Binder edits against a HEPN domain-containing protein from Cytophagales

The starting design is an 81-residue minibinder whose first strand pairs with a strand of the target, a HEPN domain-containing protein from Cytophagales. All structures and changes in binding here are predictions, not measurements.

Target sequence: MTGNAKKSINRNSLPIAIEEAEELHNYAMQLDMKIQSILKKENHEVPIGKIITANILIGLSIEIYLKAFMLAGREKGIKFGHQLTDLYNDFPEFLKAAIEQEYASIKKDDSILLETGFLTSDSVPEPPETPPFNSVDFDSFKSSLEAISNTFVESRYFFEQVTTHKWAIIKYYFASASNIAKSLEKVLTDYRNGVFKGKVGI

Starting binder sequence: MKKRYIDSIIIRGGSKIKKIKMKNGVVVFELEDGVDSIEVEIYPEVDGKKMTYIVEVKDYEELRKIRRKIYEEKVKPLLEE

Predicted starting complex, target first:
Amino acid sequence: MTGNAKKSINRNSLPIAIEEAEELHNYAMQLDMKIQSILKKENHEVPIGKIITANILIGLSIEIYLKAFMLAGREKGIKFGHQLTDLYNDFPEFLKAAIEQEYASIKKDDSILLETGFLTSDSVPEPPETPPFNSVDFDSFKSSLEAISNTFVESRYFFEQVTTHKWAIIKYYFASASNIAKSLEKVLTDYRNGVFKGKVGI
Amino acid sequence: MKKRYIDSIIIRGGSKIKKIKMKNGVVVFELEDGVDSIEVEIYPEVDGKKMTYIVEVKDYEELRKIRRKIYEEKVKPLLEE
Repeated sequence: MTGNAKKSINRNSLPIAIEEAEELHNYAMQLDMKIQSILKKENHEVPIGKIITANILIGLSIEIYLKAFMLAGREKGIKFGHQLTDLYNDFPEFLKAAIEQEYASIKKDDSILLETGFLTSDSVPEPPETPPFNSVDFDSFKSSLEAISNTFVESRYFFEQVTTHKWAIIKYYFASASNIAKSLEKVLTDYRNGVFKGKVGI
Repeated sequence: MKKRYIDSIIIRGGSKIKKIKMKNGVVVFELEDGVDSIEVEIYPEVDGKKMTYIVEVKDYEELRKIRRKIYEEKVKPLLEE
């Protein structure tokens, strides 16, 4: 075949992406352990900076795993952006089904759900204006991914909240985020090992 | 300098919550089978003065009412002074 439209795809980028996502997840888990240790102490302070950092690290890990599927699929370039649900929504149904099945198989651990609000106005505050927690189905990968996408965005652009809202809010759902990352890692490994050979891929 | 106000809510054992739903503008906790209530820790702080409230609630509406009461009785007076 003389039609050498074969793209010059750097296959070394996939192992590098996997290693990066793995390291981010590992550091995020270590930080979560510190957060939970602090929160167990009597008279603790809520470790806001650590929470923001953990949200960013796990969000980046998930984003890179999602983009790694695109590298493994070899059909399209890497999609840019940080909207995790947008990245996932473009996956073929056989990958979504596998990922959702893996997520559902992971045993729920004891977890902390946290919401912290900060007054950003000089006026005497009213109670938080934002609705209470967004709808989240913790048994659903897609619903959980949307919640984590929100905490990831909120953490990256926290200063914008401080500028534009009377209340800046940080939410922390790390156990769900970690299970998302584990599910993506497992199915990505299966995908690379040919488990889905013969199916229409990314 | 204006007063610093932080309010944190911690739910330990988040595995007891199956879903958080919005139904007709009201937040609803759907709890796992066999779970009647959840323990919620509430940590308001005004200018470094920390307060701790530990409550058991059956749903988010009960939690919201308790948060409002804590705010009106304990937090707002500190902010206004």

The binder's Tyr5, Asp7, Ile9 and Ile11 make backbone hydrogen bonds with the target's Leu119, Gly117, Glu115 and Leu113. Its second strand follows a target loop, with binder Ile20 against target Phe133 and Phe138, and its helix rests near target Val124 to Pro127. Each round edits the baseline, the best design so far.

Under S15P+E32M, predicted affinity for the target goes down. Binder Ser15 donates a hydrogen bond to target Asp110, whereas proline can only rest against it. Methionine at binder position 32 gives up Glu32's salt bridge with target Lys108 and finds no steady partner. Losing these polar links may outweigh relief from the repulsion between Glu32 and target Asp139.

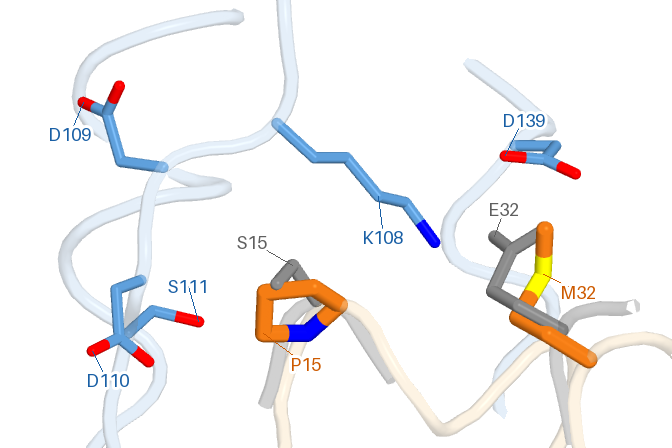
S15P+E32M near target Lys108, Asp110 and Asp139, with old side chains in gray, new ones in orange and target residues in blue. Only one of the repeated predictions is pictured each time, with dashes for its possible hydrogen bonds; the text counts only contacts that most of the models share.

The computed annotation for D7S+I9Y is affinity-reducing. Both positions lie in the binder's first strand, originally paired with target Gly117 and Glu115. The variant cannot be placed on the target with confidence, so its contacts are unknown. A bulky tyrosine might crowd the pairing, but the loss of Asp7 could also matter.

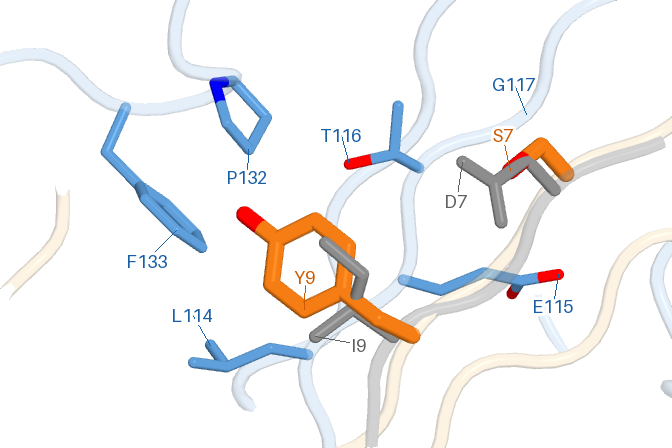
D7S+I9Y beside target Glu115, Gly117 and Phe133.

Carrying E80P, the binder is expected to attach less firmly. Glu80, near the end of the binder's helix, lies against target Val124, and the proline variant has no reliable modelled position. Proline lacks the backbone NH that a helix uses for hydrogen bonding, so it may disturb this end, though no contacts are available to confirm that.

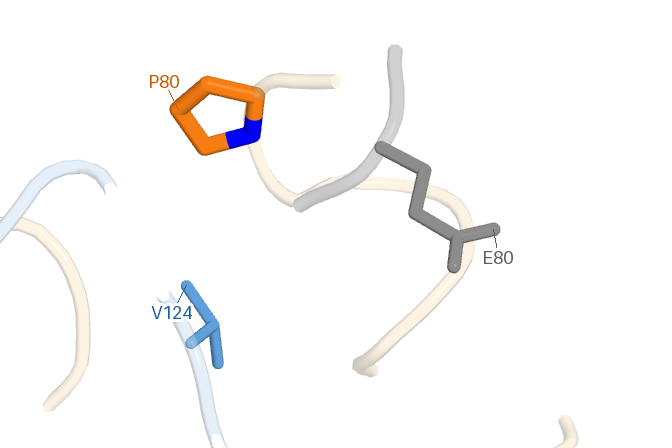
E80P next to target Val124.

Judged against the baseline, I9V+Y60F confers about the same predicted binding, and it is not kept. Binder Val9 retains the backbone bond to target Glu115 and now touches Phe133. In the binder's helix, Tyr60 lies on that same target ring, while Phe60 only grazes target Pro131. Valine suits a strand much as isoleucine does, and the gain and loss at Phe133 may cancel.

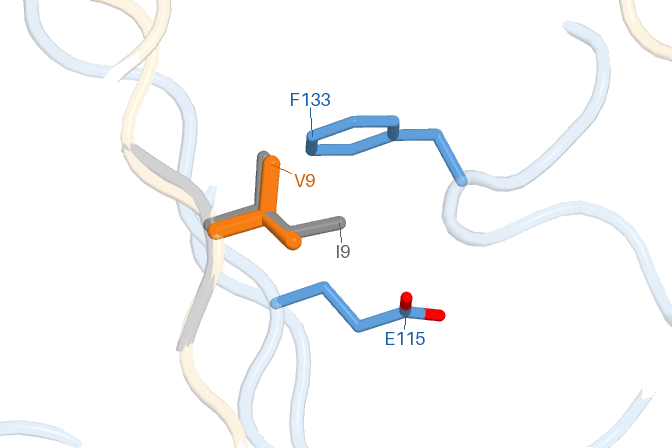
I9V with target Glu115 and Phe133.

Seemingly, the I11D+Y43F variant's modelled affinity is lower than the baseline's. Binder Ile11 pairs with target Leu113, and binder Tyr43 sits against target His44, but no trustworthy arrangement emerges once both are changed. Aspartate favors strands poorly and would put a charge beside a hydrophobic residue. That is a plausible cause, although the missing tyrosine hydroxyl cannot be excluded.

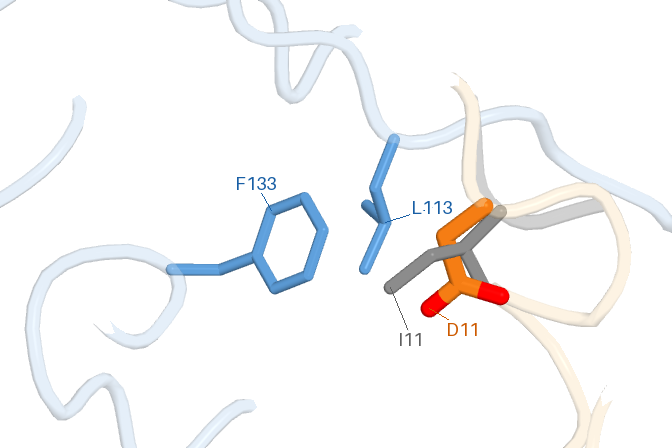
I11D near target Leu113 and Phe133.

Under R12G, predicted affinity holds roughly steady, and the baseline stays. Arg12, in the loop after the binder's first strand, lies against target Leu39 and hydrogen-bonds to its backbone. Glycine merely brushes target Ser111 and Ile112, and binder Gly13 loses its backbone bond to Ser111. The arginine's contacts therefore appear dispensable.

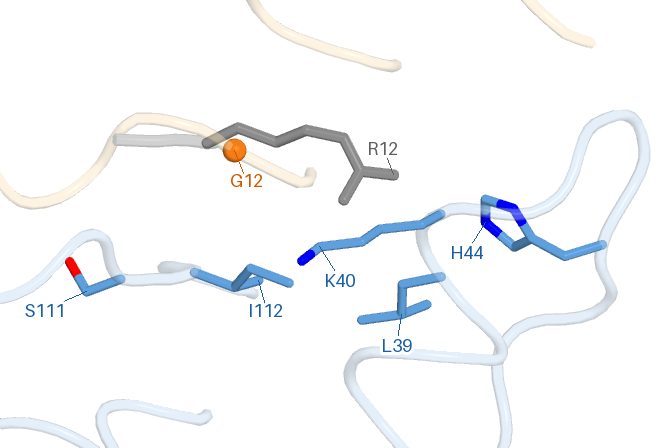
R12G among target Leu39, Ser111 and Ile112.

For R68Y, the computed annotation is approximately affinity-neutral, and the edit is dropped. Arg68 in the binder's helix leans on target Pro127, while tyrosine makes only glancing contact with Pro127 and Glu129. Aromatic rings often stack well on proline, but this one does not appear to settle there.

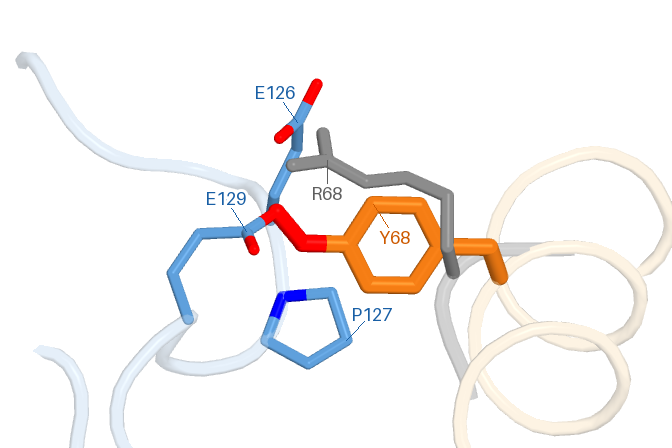
R68Y facing target Glu126, Pro127 and Glu129.

With I11Y+Y71A, the binder is predicted to attach less firmly. Binder Tyr11 keeps the backbone bond to target Leu113, packs against it and adds a hydrogen bond to Glu115. In the helix, binder Tyr71 covers target Pro127 and bonds to the backbone of Pro125, whereas alanine hardly reaches Pro127. The lost ring may cost more than the strand gains, though neither edit is tested alone.

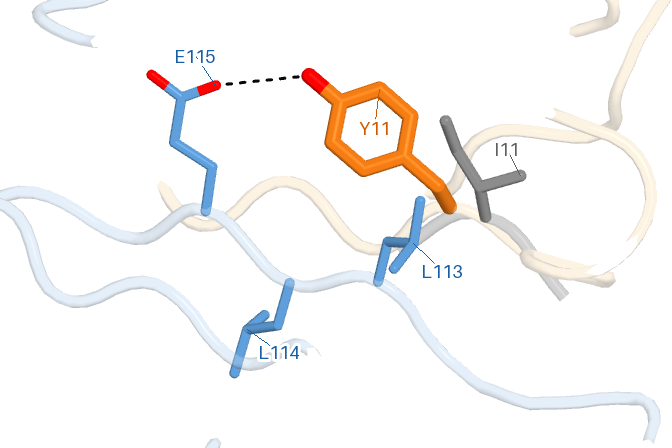
I11Y alongside target Leu113, Leu114 and Glu115.

Compared with the baseline, S15N+E45D confers improved predicted binding and becomes the new baseline. Binder Asn15 exchanges serine's hydrogen bond to target Asp110 for broader contact with Lys108, Asp109 and Asp110. A somewhat longer polar side chain may suit this charged loop. Binder position 45 has no steady target contact as either acid, but an indirect contribution remains possible.

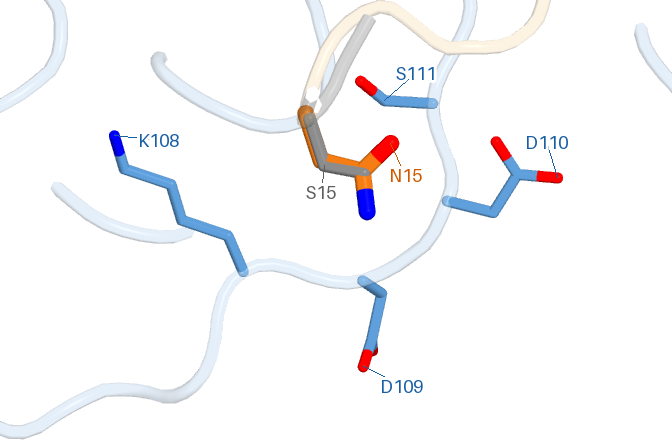
S15N at the target loop of Lys108, Asp109, Asp110 and Ser111.

The N15G+I20L variant's affinity appears lower than the baseline's in the prediction. Glycine at binder position 15 keeps only faint contact with target Lys108 and Asp109. Binder Leu20 preserves isoleucine's backbone bonds and still meets target Phe133 and Phe138, but no longer packs against Val136. Both edits thin the interface, so either could be responsible.

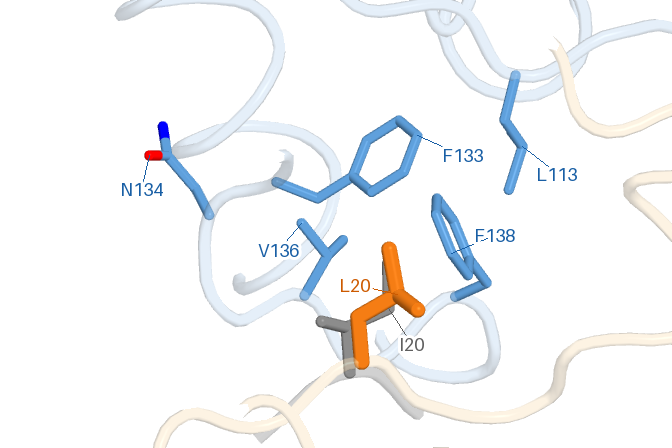
I20L beside target Phe133, Val136 and Phe138.

Under R12L+M22K, predicted affinity goes up, and both edits join the baseline. Binder Leu12 trades arginine's contacts with target Leu39 for hydrophobic packing on Ile112. In the second strand, binder Met22 scarcely meets target Ser135, while Lys22 bonds to it through its backbone and lies against Pro131. Binder Arg68 also gains a salt bridge with target Glu129. The benefit may be spread over these sites.

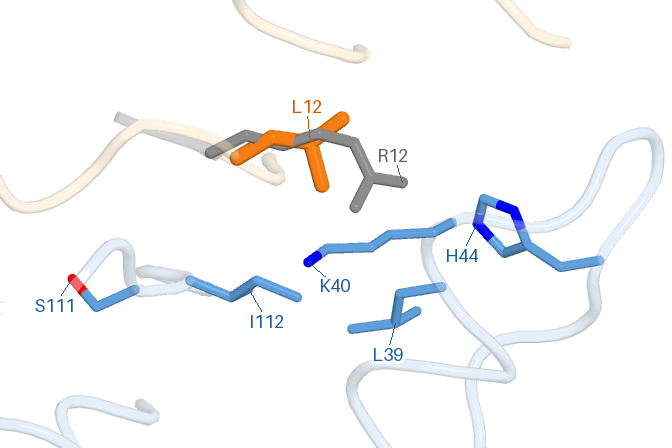
R12L near target Leu39, Ser111 and Ile112.

Y5F+N15S is annotated as affinity-reducing by computation. Binder Phe5 keeps the backbone bond to target Leu119 and the contact with Trp167, but loses tyrosine's packing on Leu119 and Pro127. Binder Ser15 regains its hydrogen bond to target Asp110 while giving up Asn15's contact with Asp109 and backbone bond to Ser111. This fits a preference for asparagine without proving it.

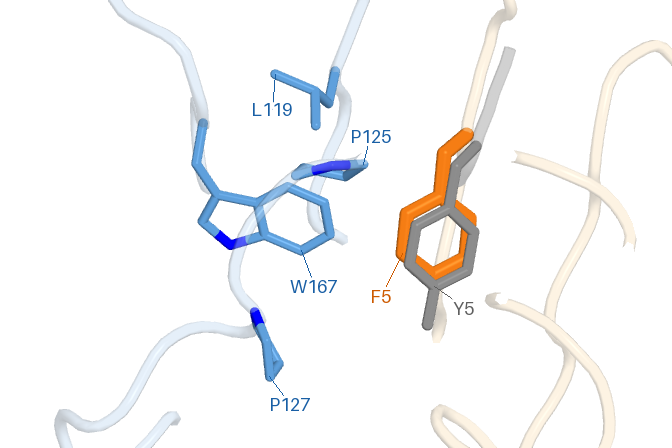
Y5F with target Leu119, Pro127 and Trp167.

Carrying I9F+I11K, the binder is expected to attach far less firmly. Both isoleucines' backbone bonds, to target Glu115 and Leu113, disappear. Binder Phe9 instead rests on target Val46 and Glu115, and binder Lys11 reaches the backbone of target Leu39. Binder Ser8 also loses its hydrogen bond to target Thr116. The strand pairing seems to come partly undone, with the new contacts a poor substitute.

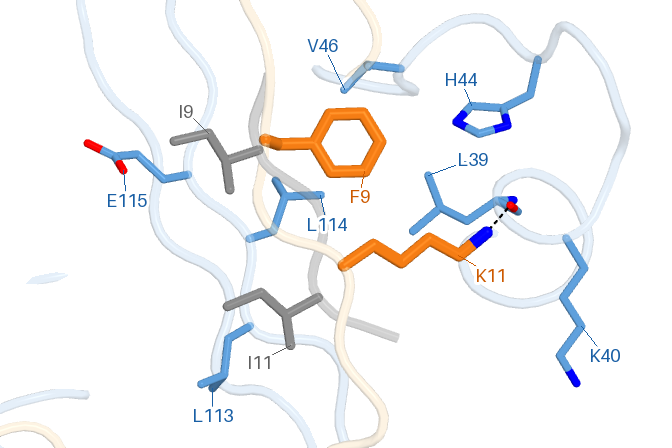
I9F+I11K among target Leu39, Val46, Leu113 and Glu115.

Relative to the baseline, I10V+G14A confers greatly diminished predicted binding. Binder Ile10 spans target Leu39 and Leu114, while the shorter valine reaches only Leu114. Binder Ala14 keeps glycine's backbone bond to target Ser111 and adds packing on Ile112 and Leu113. With other contacts also gained, the size of the drop is not readily explained. The loop may need glycine's flexibility, or the reach to Leu39 may matter.

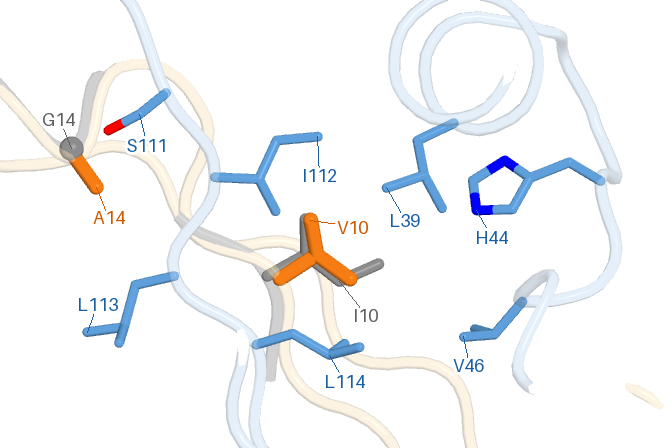
I10V+G14A near target Leu39, Ser111, Ile112, Leu113 and Leu114.

Seemingly, the P44F variant's computed affinity is higher than the baseline's, and the edit is kept. Binder position 44, in the fourth strand, has no steady target contact with either side chain. Elsewhere, binder Glu41 gains packing and a hydrogen bond with target His44, and binder Ile6 meets target Ile48. Binder Leu12 loses its packing on target Ile112, as does binder Tyr5 on target Leu119. Removing proline may make the strand more regular and so help indirectly.

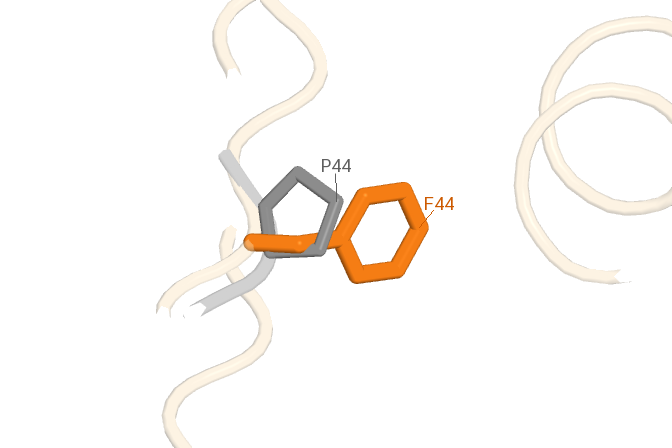
P44F on the binder, with no target residue close enough to be drawn.

The best design overall carries R12L, S15N, M22K, P44F and E45D. Its modelled interface is confident, and it is predicted to bind far better than the starting design.

Final binder sequence: MKKRYIDSIIILGGNKIKKIKKKNGVVVFELEDGVDSIEVEIYFDVDGKKMTYIVEVKDYEELRKIRRKIYEEKVKPLLEE

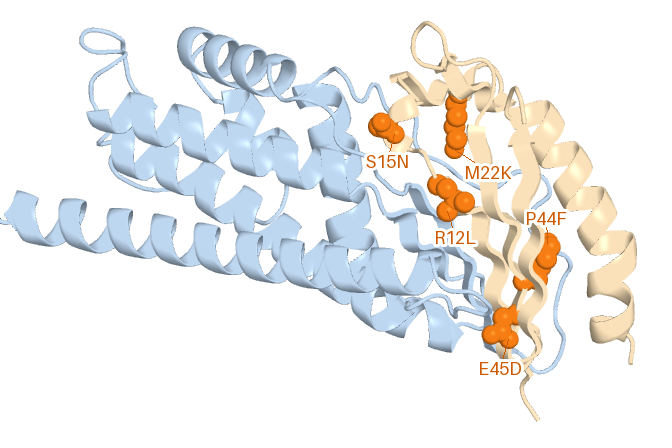
The whole final complex, with the target in pale blue, the binder in pale orange and side chains that differ from the start as orange spheres.

The predictions favor, above all, an intact pairing between binder residues 5 to 11 and the target strand from Leu113 to Leu119. Branched hydrophobic side chains suit it: isoleucine or valine at binder position 9, and isoleucine at 10 and 11. Tyrosine at 5 covers target Trp167. In the following loop they favor glycine at 14 and asparagine at 15, against target Asp109 to Ser111, while position 12 tolerates very different side chains.

The second strand does best with Ile20 against target Phe133 and Phe138 and with Lys22 near Ser135. The helix offers Tyr71 to target Pro127, and in the final model its Arg64, Arg68 and Lys76 form salt bridges in the acidic patch of target Glu126 and Glu129. Binder Glu32 pairs with target Lys108.

The models argue against aromatic rings at binder position 9, charges at 11 and trimming the side chains at 10, 15 or 71, although these all come from paired edits. The single edits add that proline is best avoided at 80, and that phenylalanine is preferable to proline at 44, even though that position makes no steady contact with the target.